Scientist: The target is an HTH luxR-type domain-containing protein from Actinomycetes, possibly just one domain of it: MLSGEAGLSPKIQSRLLERFTEPVRPVPQPSEEAPDGLTARELEVLRRVAEGQSNPEIAGMLHVSTATVKTHINNLFAKAGLRDRAQAIHYAYRHGLAQPPGRPIT

The starting nanobody is: QVQLQESGGGLVQAGGSLRLSCVASGRISSDDNLVWFRQAPGKERKFVAAITSDGTHYAESVKGRFTISRDNAKNTVHLQMNSLKPEDTAVYYCHSNNWNLGYGYWGKGTQVTVSS

The two are predicted to dock like this:
Amino acid sequence: MLSGEAGLSPKIQSRLLERFTEPVRPVPQPSEEAPDGLTARELEVLRRVAEGQSNPEIAGMLHVSTATVKTHINNLFAKAGLRDRAQAIHYAYRHGLAQPPGRPIT
Amino acid sequence: QVQLQESGGGLVQAGGSLRLSCVASGRISSDDNLVWFRQAPGKERKFVAAITSDGTHYAESVKGRFTISRDNAKNTVHLQMNSLKPEDTAVYYCHSNNWNLGYGYWGKGTQVTVSS
């Protein structure tokens, strides 16, 4: 069945309209619609902080100095209104930037 | 223990200006981040502007129109808001945090309403 050019046919248009008319709930997107205007680098640093990586580990992964990592952390905490790592973890979960651990606490 | 209190909000016509102030009841360290946030009804609180050790930072929607500054002698942070638009209508919150020392404080907010 040809589908490429038929994308303009009434049947193909109906399927596209069904897709576009379905309710779409916003889902946080970590790379392009950053909450609070975080930069791509700040998002990457936030995710790694929330995963428990140390500043030297992050610096090594990003090929920057630890001083640069500290600057990114400071700026992202300012922009996101965070006081500590516990809030950063919660913020990352809220915005889909880190996966929940999935392990229940007994 | 630090308490933050905002002032300077009010009603202004589009294109107008307001200057918000935030006074801290305790010391604000030079290492603290000083931040303005805003929250429109039914929306999430959003970043507006910050002073950090690295300099000043602004949300894209306010760059060129808003200026954050601090007056260490008066323990005060300001937000000068120029060329105001109706979409700037929100409760504006002063915030300070220091991630190294693990603290953060929020003010009670001041209403800014921009009419067209």
């Amino acid at each position: 069945m040809l589908s490429g050019e038929a994308g303009l046919s009434p049947k193909i248009q109906s399927r596209l309209l069904e897709r576009f008319t379905e309710p779409v709930r916003p889902v946080p997107q970590p790379s392009e619609e950053a909450p609070d205007g975080l930069t791509a680098r700040e998002l990457e640093v936030l995710r790694r902080v929330a995963e428990g990586q140390s500043n030297p580990e992050i610096a090594g992964m990003l090929h920057v100095s630890t001083a640069t990592v500290k600057t990114h952390i400071n700026n992202l905490f300012a922009k996101a209104g965070l006081r500590d790592r516990a809030q950063a973890i919660h913020y990352a979960y809220r915005h889909g930037l880190a996966q929940p651990p999935g392990r229940p606490i007994t | 223990q630090v308490q933050l209190q905002e002032s300077g909000g009010g009603l202004v016509q589009a294109g107008g200006s307001l200057r918000l102030s935030c006074v801290a009841s305790g010391r604000i360290s030079s290492d603290d981040n000083l931040v303005w946030f805003r929250q429109a009804p039914g929306k999430e609180r959003k970043f507006v502007a910050a002073i950090t050790s690295d300099g000043t930072h602004y949300a894209e929607s306010v760059k060129g129109r808003f200026t954050i500054s601090r007056d260490n002698a008066k323990n005060t942070v300001h937000l000068q808001m120029n060329s105001l638009k109706p979409e700037d209508t929100a409760v504006y919150y002063c915030h300070s945090n220091n991630w190294n020392l693990g603290y953060g404080y929020w003010g009670k907010g001041t209403q800014v309403t921009v009419s067209s």

Colleague: All the structures and binding outcomes here are computed, and none has been checked by experiment.

Scientist: Numbering sequentially along each chain, what does S53F in the binder's CDR2 do?

Colleague: Predicted affinity is essentially unchanged. Ser53 only grazes the target's Asn74, while phenylalanine rests against both Thr71 and Asn74 on the same helix. The ring fits without a clear benefit, so the starting design remains our reference, the best so far.

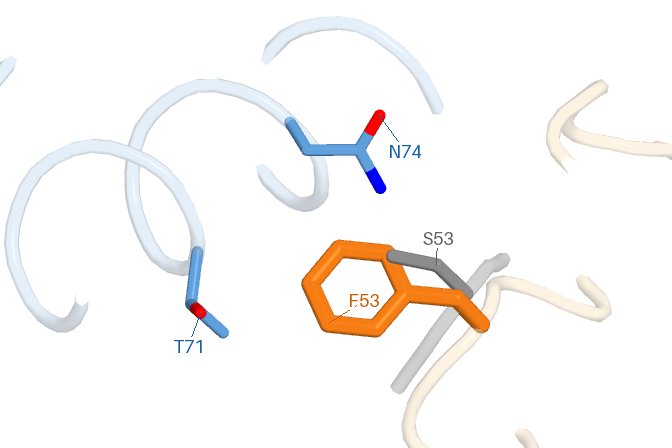
S53F near the target's Thr71 and Asn74, with the old side chain in gray, the new one in orange and target residues in blue. These views use one predicted model apiece and draw its polar contacts as dashes; the description keeps to bonds found in a majority of the models.

Scientist: What about H95Q, in CDR3?

Colleague: That variant is predicted to bind far more weakly. His95 lies against the target's loop residue Gly81, and with glutamine the binder has no reliable placement. Glycine leaves its backbone exposed, which may suit a flat ring better than a flexible amide. We keep histidine.

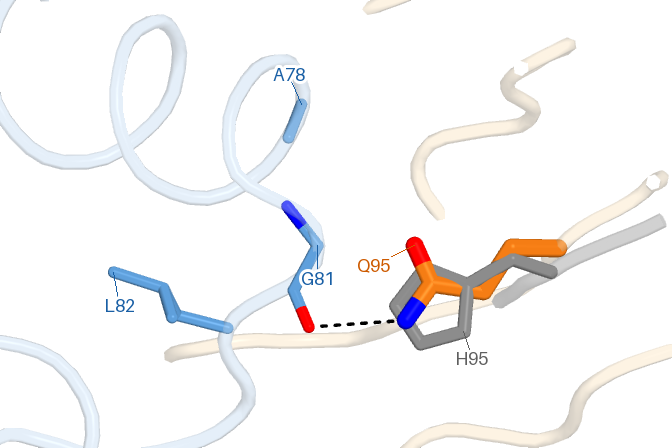
H95Q with the target's Ala78, Gly81 and Leu82.

Scientist: And G102S with G104D, further along CDR3?

Colleague: Predicted affinity increases, making this the new reference. Both glycines merely brush the target's Arg83. Ser102 stays peripheral, near Arg83 and Asp84, but Asp104 lies against Arg83 and forms a salt bridge with it. The binder's Trp99 also gains contact with the target's Lys70. Charge pairing is a plausible cause, though the two mutations arrive together.

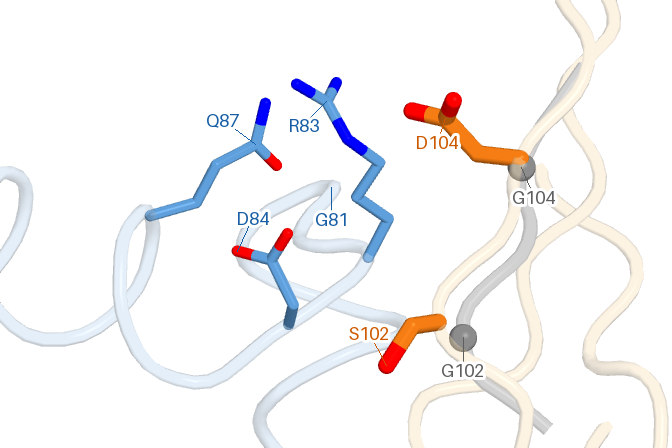
G102S and G104D near the target's Gly81, Arg83, Asp84 and Gln87, with the old binder laid onto the new pose.

Scientist: How do N97M and S102N fare in that loop?

Colleague: They bring a large decrease in predicted affinity and are dropped. In the reference, Asn97 hydrogen-bonds to the backbone of the target's Phe77 and touches Leu82, while Ser102 contributes little contact. The variant has no dependable pose. Methionine cannot replace the amide's hydrogen bonding, so I suspect it, but it isn't tested alone.

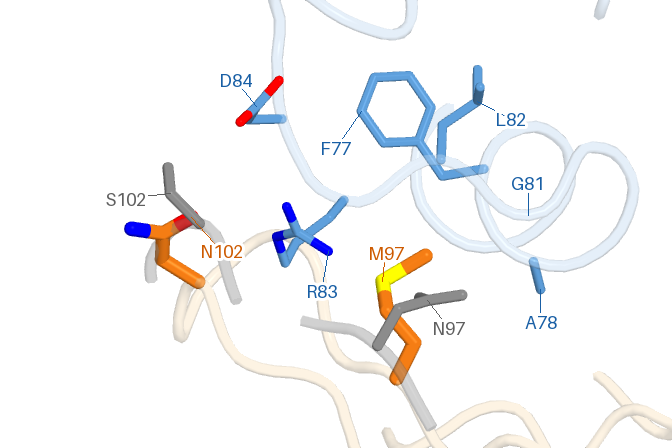
N97M and S102N with the target's Phe77, Leu82, Arg83 and Asp84.

Scientist: Suppose we combine D54Y in CDR2 with D104E.

Colleague: The pair is predicted to bind more weakly, so the reference stands. Asp54 touches the target's Thr71 and hydrogen-bonds to Asn75. Tyrosine spreads over Thr71, Asn74 and Asn75 without that bond, while Glu104 preserves the salt bridge to Arg83. The binder also loses the Asn97 bond to Phe77 and the Trp99 contact with Lys70. Either larger side chain could be shifting the fit.

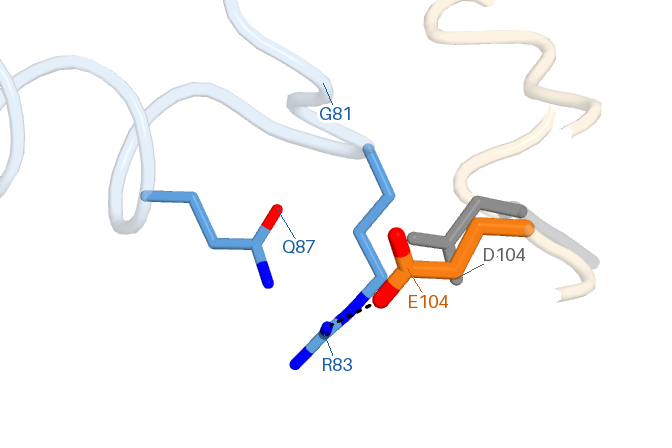
D104E with the target's Gly81, Arg83 and Gln87.

Scientist: What happens with N33P in CDR1, together with D54P?

Colleague: Predicted affinity falls sharply, no convincing complex emerges, and neither proline is kept. Asn33 normally hydrogen-bonds to both the backbone and side chain of the target's Asn74, and sits against Ala78. Prolines can supply neither those bonds nor Asp54's bond to Asn75, and they may also distort the binder's loops.

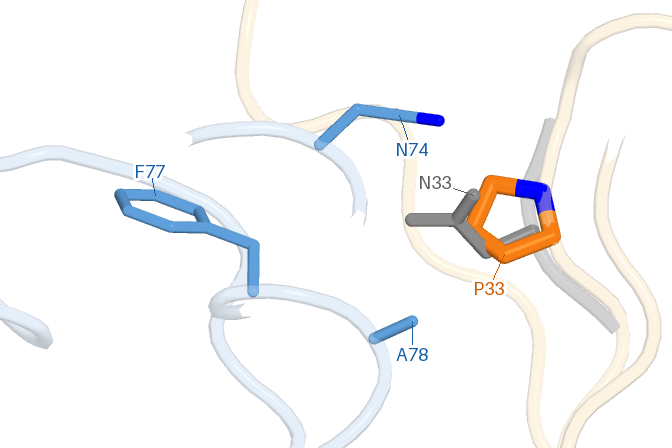
N33P near the target's Asn74, Phe77 and Ala78, with the variant laid onto the reference pose.

Scientist: And D104Y by itself?

Colleague: It is predicted to bind much more weakly, so aspartate stays. Tyrosine still touches the target's Arg83, but a hydrogen bond replaces the salt bridge. Elsewhere, the binder's Asn97 lets go of Phe77 and Leu82, and Trp99 leaves Lys70. I infer that a bulky neutral ring both forfeits the charge pairing and disturbs how CDR3 sits.

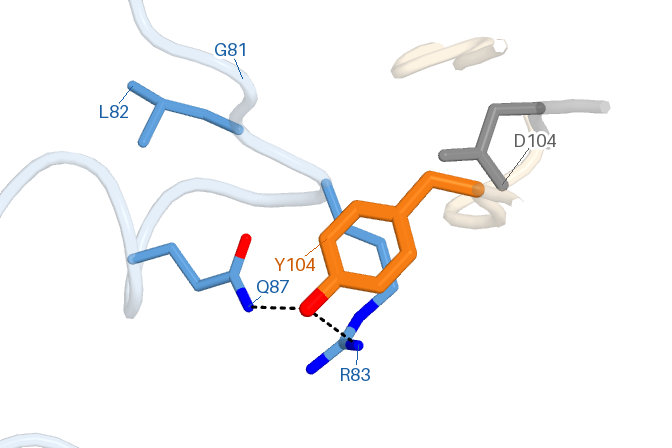
D104Y with the target's Gly81, Leu82, Arg83 and Gln87.

Scientist: What do N97F and D104N give?

Colleague: A steep decrease in predicted affinity, leaving the reference in place. Phenylalanine cannot make Asn97's hydrogen bond to the target's Phe77 backbone, and asparagine has roughly Asp104's shape without the charge that attracts Arg83. Either loss could matter, and the variant's pose is too uncertain to show new contacts.

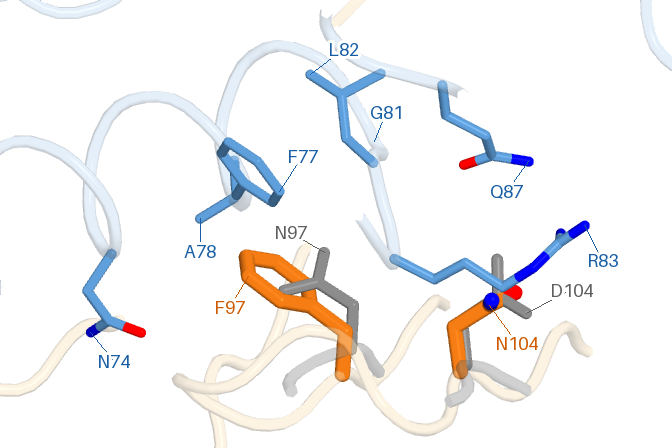
N97F and D104N near the target's Phe77, Leu82 and Arg83, with the variant laid onto the reference pose.

Scientist: How about S102H with D104S?

Colleague: This variant is predicted to bind more weakly and is set aside. His102, like the serine before it, only skims the target's Arg83 and Asp84. Ser104 hardly reaches Arg83, so the salt bridge is gone. The binder's Asn97 also loses Leu82, and Trp99 loses its contact with Lys70 and a hydrogen bond to Asn74. That fits a role for the acid at 104, though histidine may contribute.

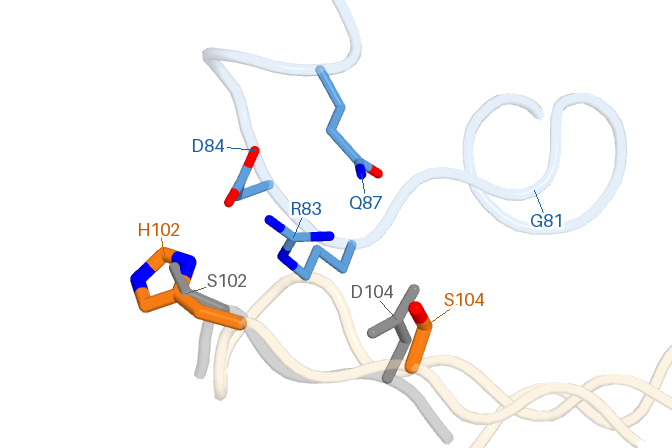
S102H and D104S with the target's Gly81, Arg83, Asp84 and Gln87.

Scientist: What if N33G is paired with S53Y?

Colleague: Predicted affinity decreases greatly, so we keep neither. Glycine removes the side chain with which Asn33 holds the target's Asn74 and Ala78, while tyrosine replaces a serine at the edge of Asn74. No trustworthy pose results. Since a similar ring is tolerated at 53, the loss of Asn33 seems the likelier cause.

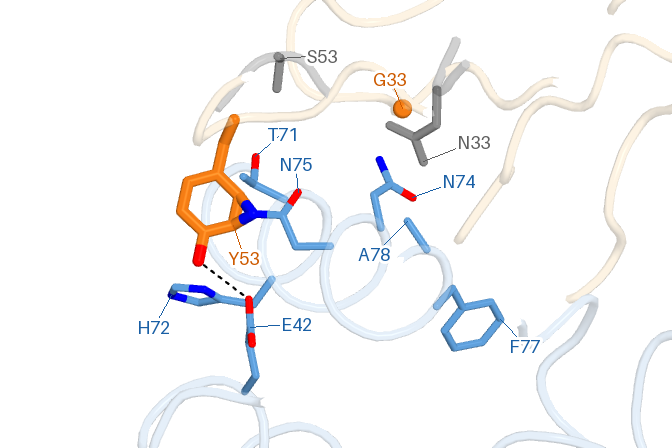
N33G and S53Y with the target's Thr71, Asn74, Asn75 and Ala78.

Scientist: What does H95K do?

Colleague: Lysine is predicted to bind more weakly, and histidine is retained. Instead of resting on the target's Gly81, Lys95 hydrogen-bonds to the backbone of Arg83, and the binder adopts a different pose. The new bond apparently does not make up for the original fit.

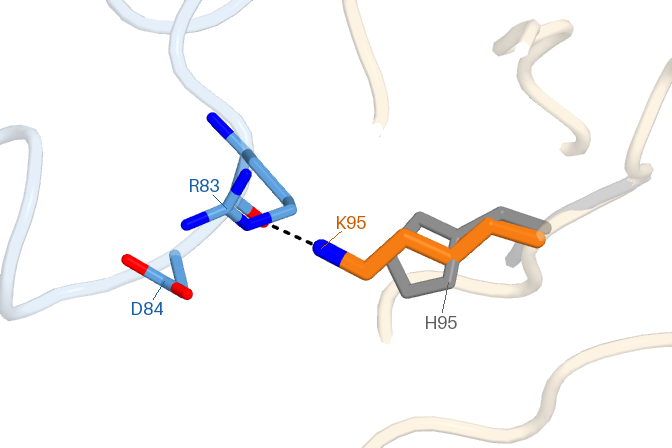
H95K near the target's Arg83 and Asp84, with the old binder laid onto the new pose.

Scientist: And D54G with D104G?

Colleague: Predicted affinity decreases, so both aspartates stay. The glycines give up the hydrogen bond to the target's Asn75 and the salt bridge to Arg83, leaving only faint contact. The binder's Ser53 gains a hydrogen bond to Asn74, and Asn97 gains one to the Leu82 backbone. However, Phe47 loses its backbone bond to the target's Asp36, and Trp99 its bond to Asn74. The gains seem insufficient to offset the losses.

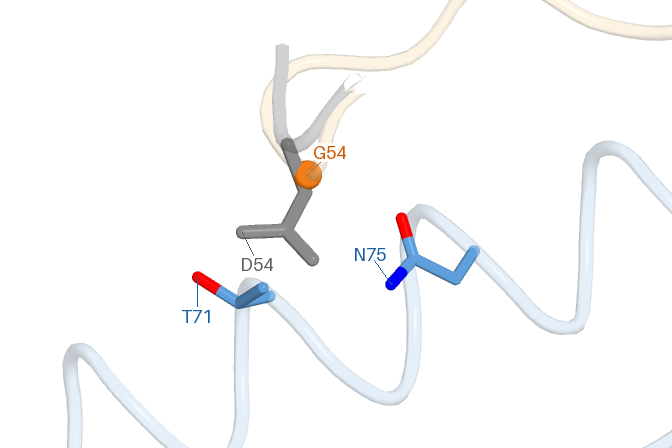
D54G with the target's Thr71 and Asn75.

Scientist: What about N100Q, in CDR3?

Colleague: It is predicted to bind more tightly and becomes the reference. Neither asparagine nor the longer glutamine makes lasting contact with the target, so the contacts don't explain the gain. An effect on the loop's shape is only a guess.

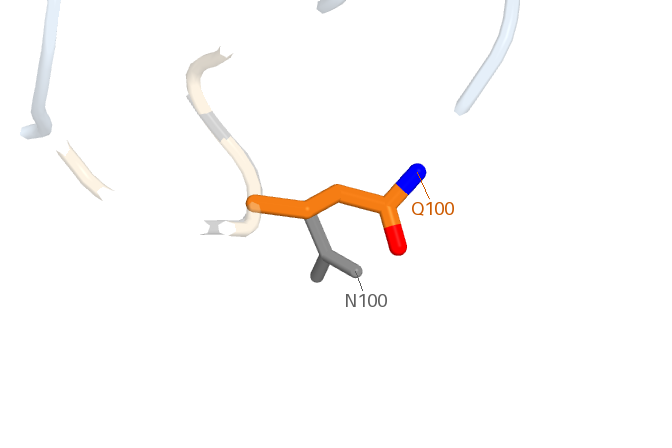
N100Q, with no target residue close enough to be drawn.

Scientist: On that background, how does V35T in CDR1 do with S53F?

Colleague: Predicted affinity increases, and both mutations carry forward. Val35 sits against the target's Ala78, which the more polar threonine only grazes. Phe53 again covers Thr71 and Asn74. The binder's Asn97 trades its packing on Leu82 for a hydrogen bond to that residue's backbone, while Asp54 leaves Thr71 and Trp99 loses its bond to Asn74. S53F alone makes no clear difference in the starting design, so the gain could come from threonine, the combination or the changed background.

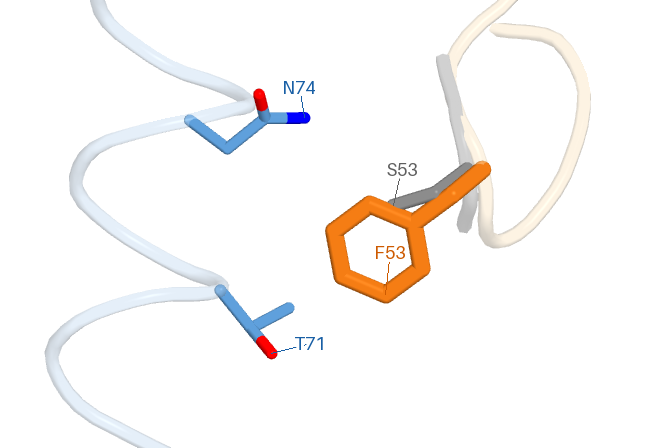
S53F with the target's Thr71 and Asn74.

Scientist: What is the effect of N33E?

Colleague: The variant is predicted to bind far more weakly, with no well-defined pose, so Asn33 stays. Asparagine can both donate and accept hydrogen bonds at the target's Asn74. Glutamate is longer, charged and unable to donate to a backbone carbonyl, which probably makes it a poor match beside Asn74 and Ala78.

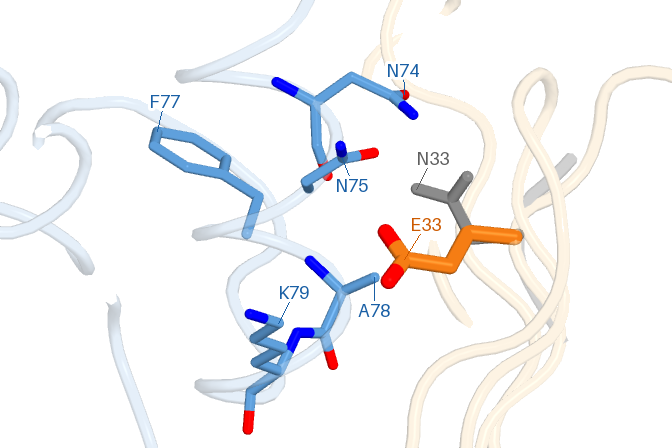
N33E near the target's Asn74, Asn75 and Ala78, with the variant laid onto the reference pose.

Scientist: And Y103I, in CDR3?

Colleague: Predicted affinity stays about level. Tyrosine and isoleucine both make only glancing contact with the target's Arg83, suggesting that the ring is not essential here. With no clear gain, the reference keeps tyrosine.

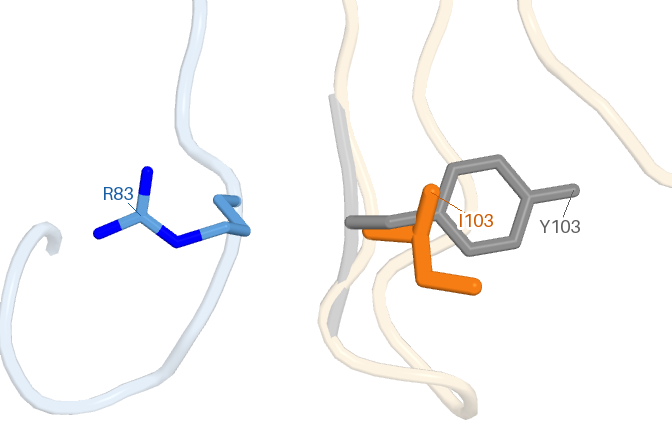
Y103I with the target's Arg83.

Scientist: How does D54M with Y103K turn out?

Colleague: There is a large drop in predicted affinity, and the pair is discarded. Methionine lacks the carboxylate that Asp54 uses to bond to the target's Asn75. Lysine puts a positive charge where Tyr103 brushes Arg83, which could be repulsive. Without a credible pose or separate tests, I can't divide the blame.

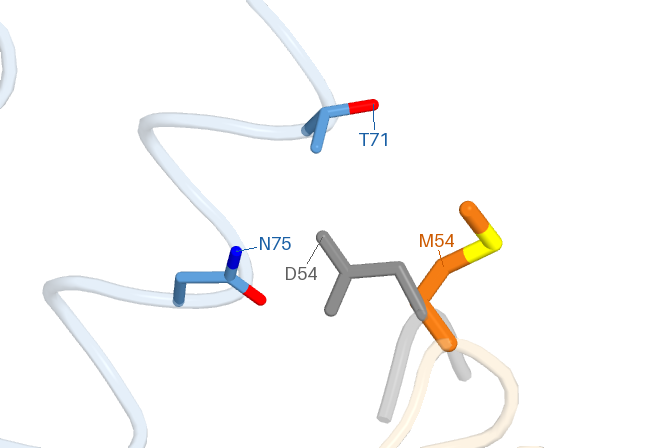
D54M near the target's Thr71 and Asn75, with the variant laid onto the reference pose.

Scientist: What about F53L with H95R?

Colleague: Together they are predicted to bind much more weakly, so the reference holds. Leu53 fails to maintain the ring's contacts with the target's Thr71 and Asn74. Arg95 still touches Gly81 and adds hydrogen bonds to the backbones of Phe77 and Leu82. The binder's Asn97 loses its bonds to those same residues, and Trp99 loses Lys70. Arginine may be displacing Asn97, though the lost ring could also matter.

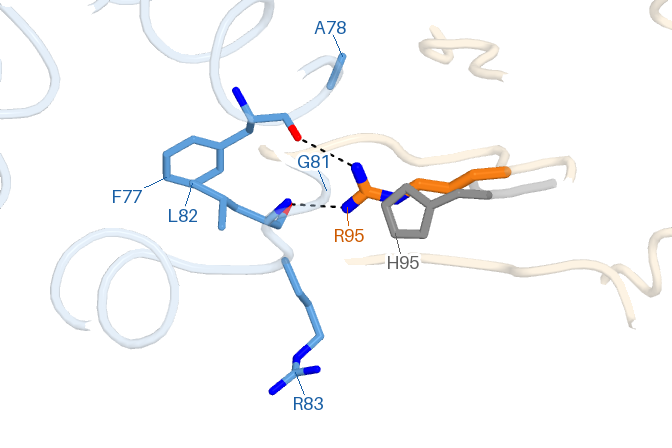
H95R with the target's Phe77, Gly81, Leu82 and Arg83.

Scientist: And N33T with D54S?

Colleague: Predicted affinity decreases, and neither is adopted. Thr33 keeps contact with the target's Ala78 but loses the hydrogen bonds to Asn74, while Ser54 preserves the bond to Asn75. The binder's Phe53 gains a backbone bond to Asn74 but leaves Thr71, His57 gains a bond to Asn75, and Asn97 loses its bond to Phe77. Losing the amide at 33 is the more evident cost, though serine's part is unresolved.

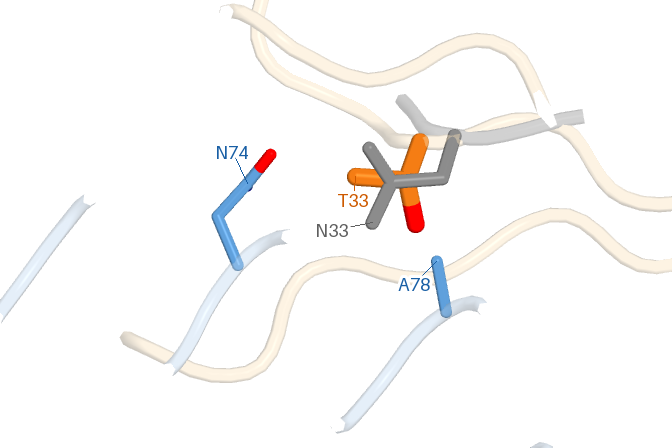
N33T with the target's Asn74 and Ala78.

Scientist: Which design is best overall?

Colleague: The one carrying V35T, S53F, N100Q, G102S and G104D. It has a confidently modelled interface and is predicted to bind far more tightly than the start: QVQLQESGGGLVQAGGSLRLSCVASGRISSDDNLTWFRQAPGKERKFVAAITFDGTHYAESVKGRFTISRDNAKNTVHLQMNSLKPEDTAVYYCHSNNWQLSYDYWGKGTQVTVSS

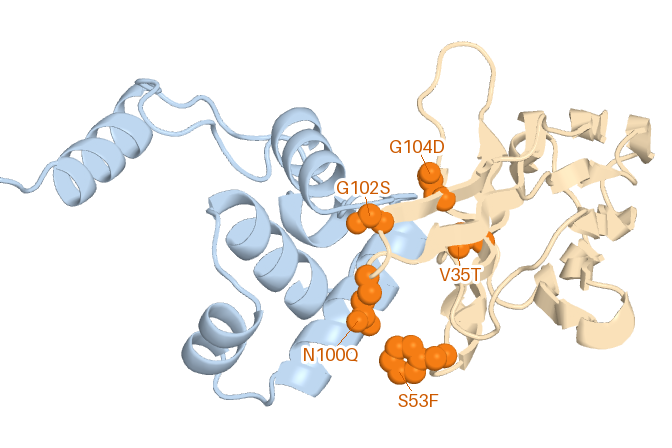
The final complex, with the target in pale blue, the binder in pale orange and side chains that differ from the start as orange spheres.

Scientist: So what does this target want from a binder?

Colleague: The predictions favor short polar side chains along the target's helix from Lys70 to Ala80 and the loop after it. The binder's Asn33 bonds to Asn74, Thr52 and Asp54 bond to Asn75, and Asn97 bonds to the backbones of Phe77 and Leu82. They also favor histidine at 95 against Gly81, and an acid at 104 facing Arg83, with aspartate the best supported choice.

Aromatic binder residues supply much of the packing: Trp99 on the target's Lys70, Ile73, Asn74 and Phe77, Phe53 on Thr71 and Asn74, and His57 on Lys79. The framework joins in, with Phe37 on Lys79 through Gly81, Phe47 on Asp36 and Lys79, Trp106 on Gly81, and Glu44 forming a salt bridge with Arg94. Of these, only position 53 is varied. Gln100 is favored for unclear reasons, and Thr35 and Ser102 only as parts of pairs.

The predictions argue against glutamate at 33, glutamine or lysine at 95, and tyrosine at 104. Every other replacement of Asn33, Asp54, His95 or Asn97 also lowers predicted affinity, though always alongside a second mutation. Above all, they disfavor a new contact that comes at the cost of the existing hydrogen bonds.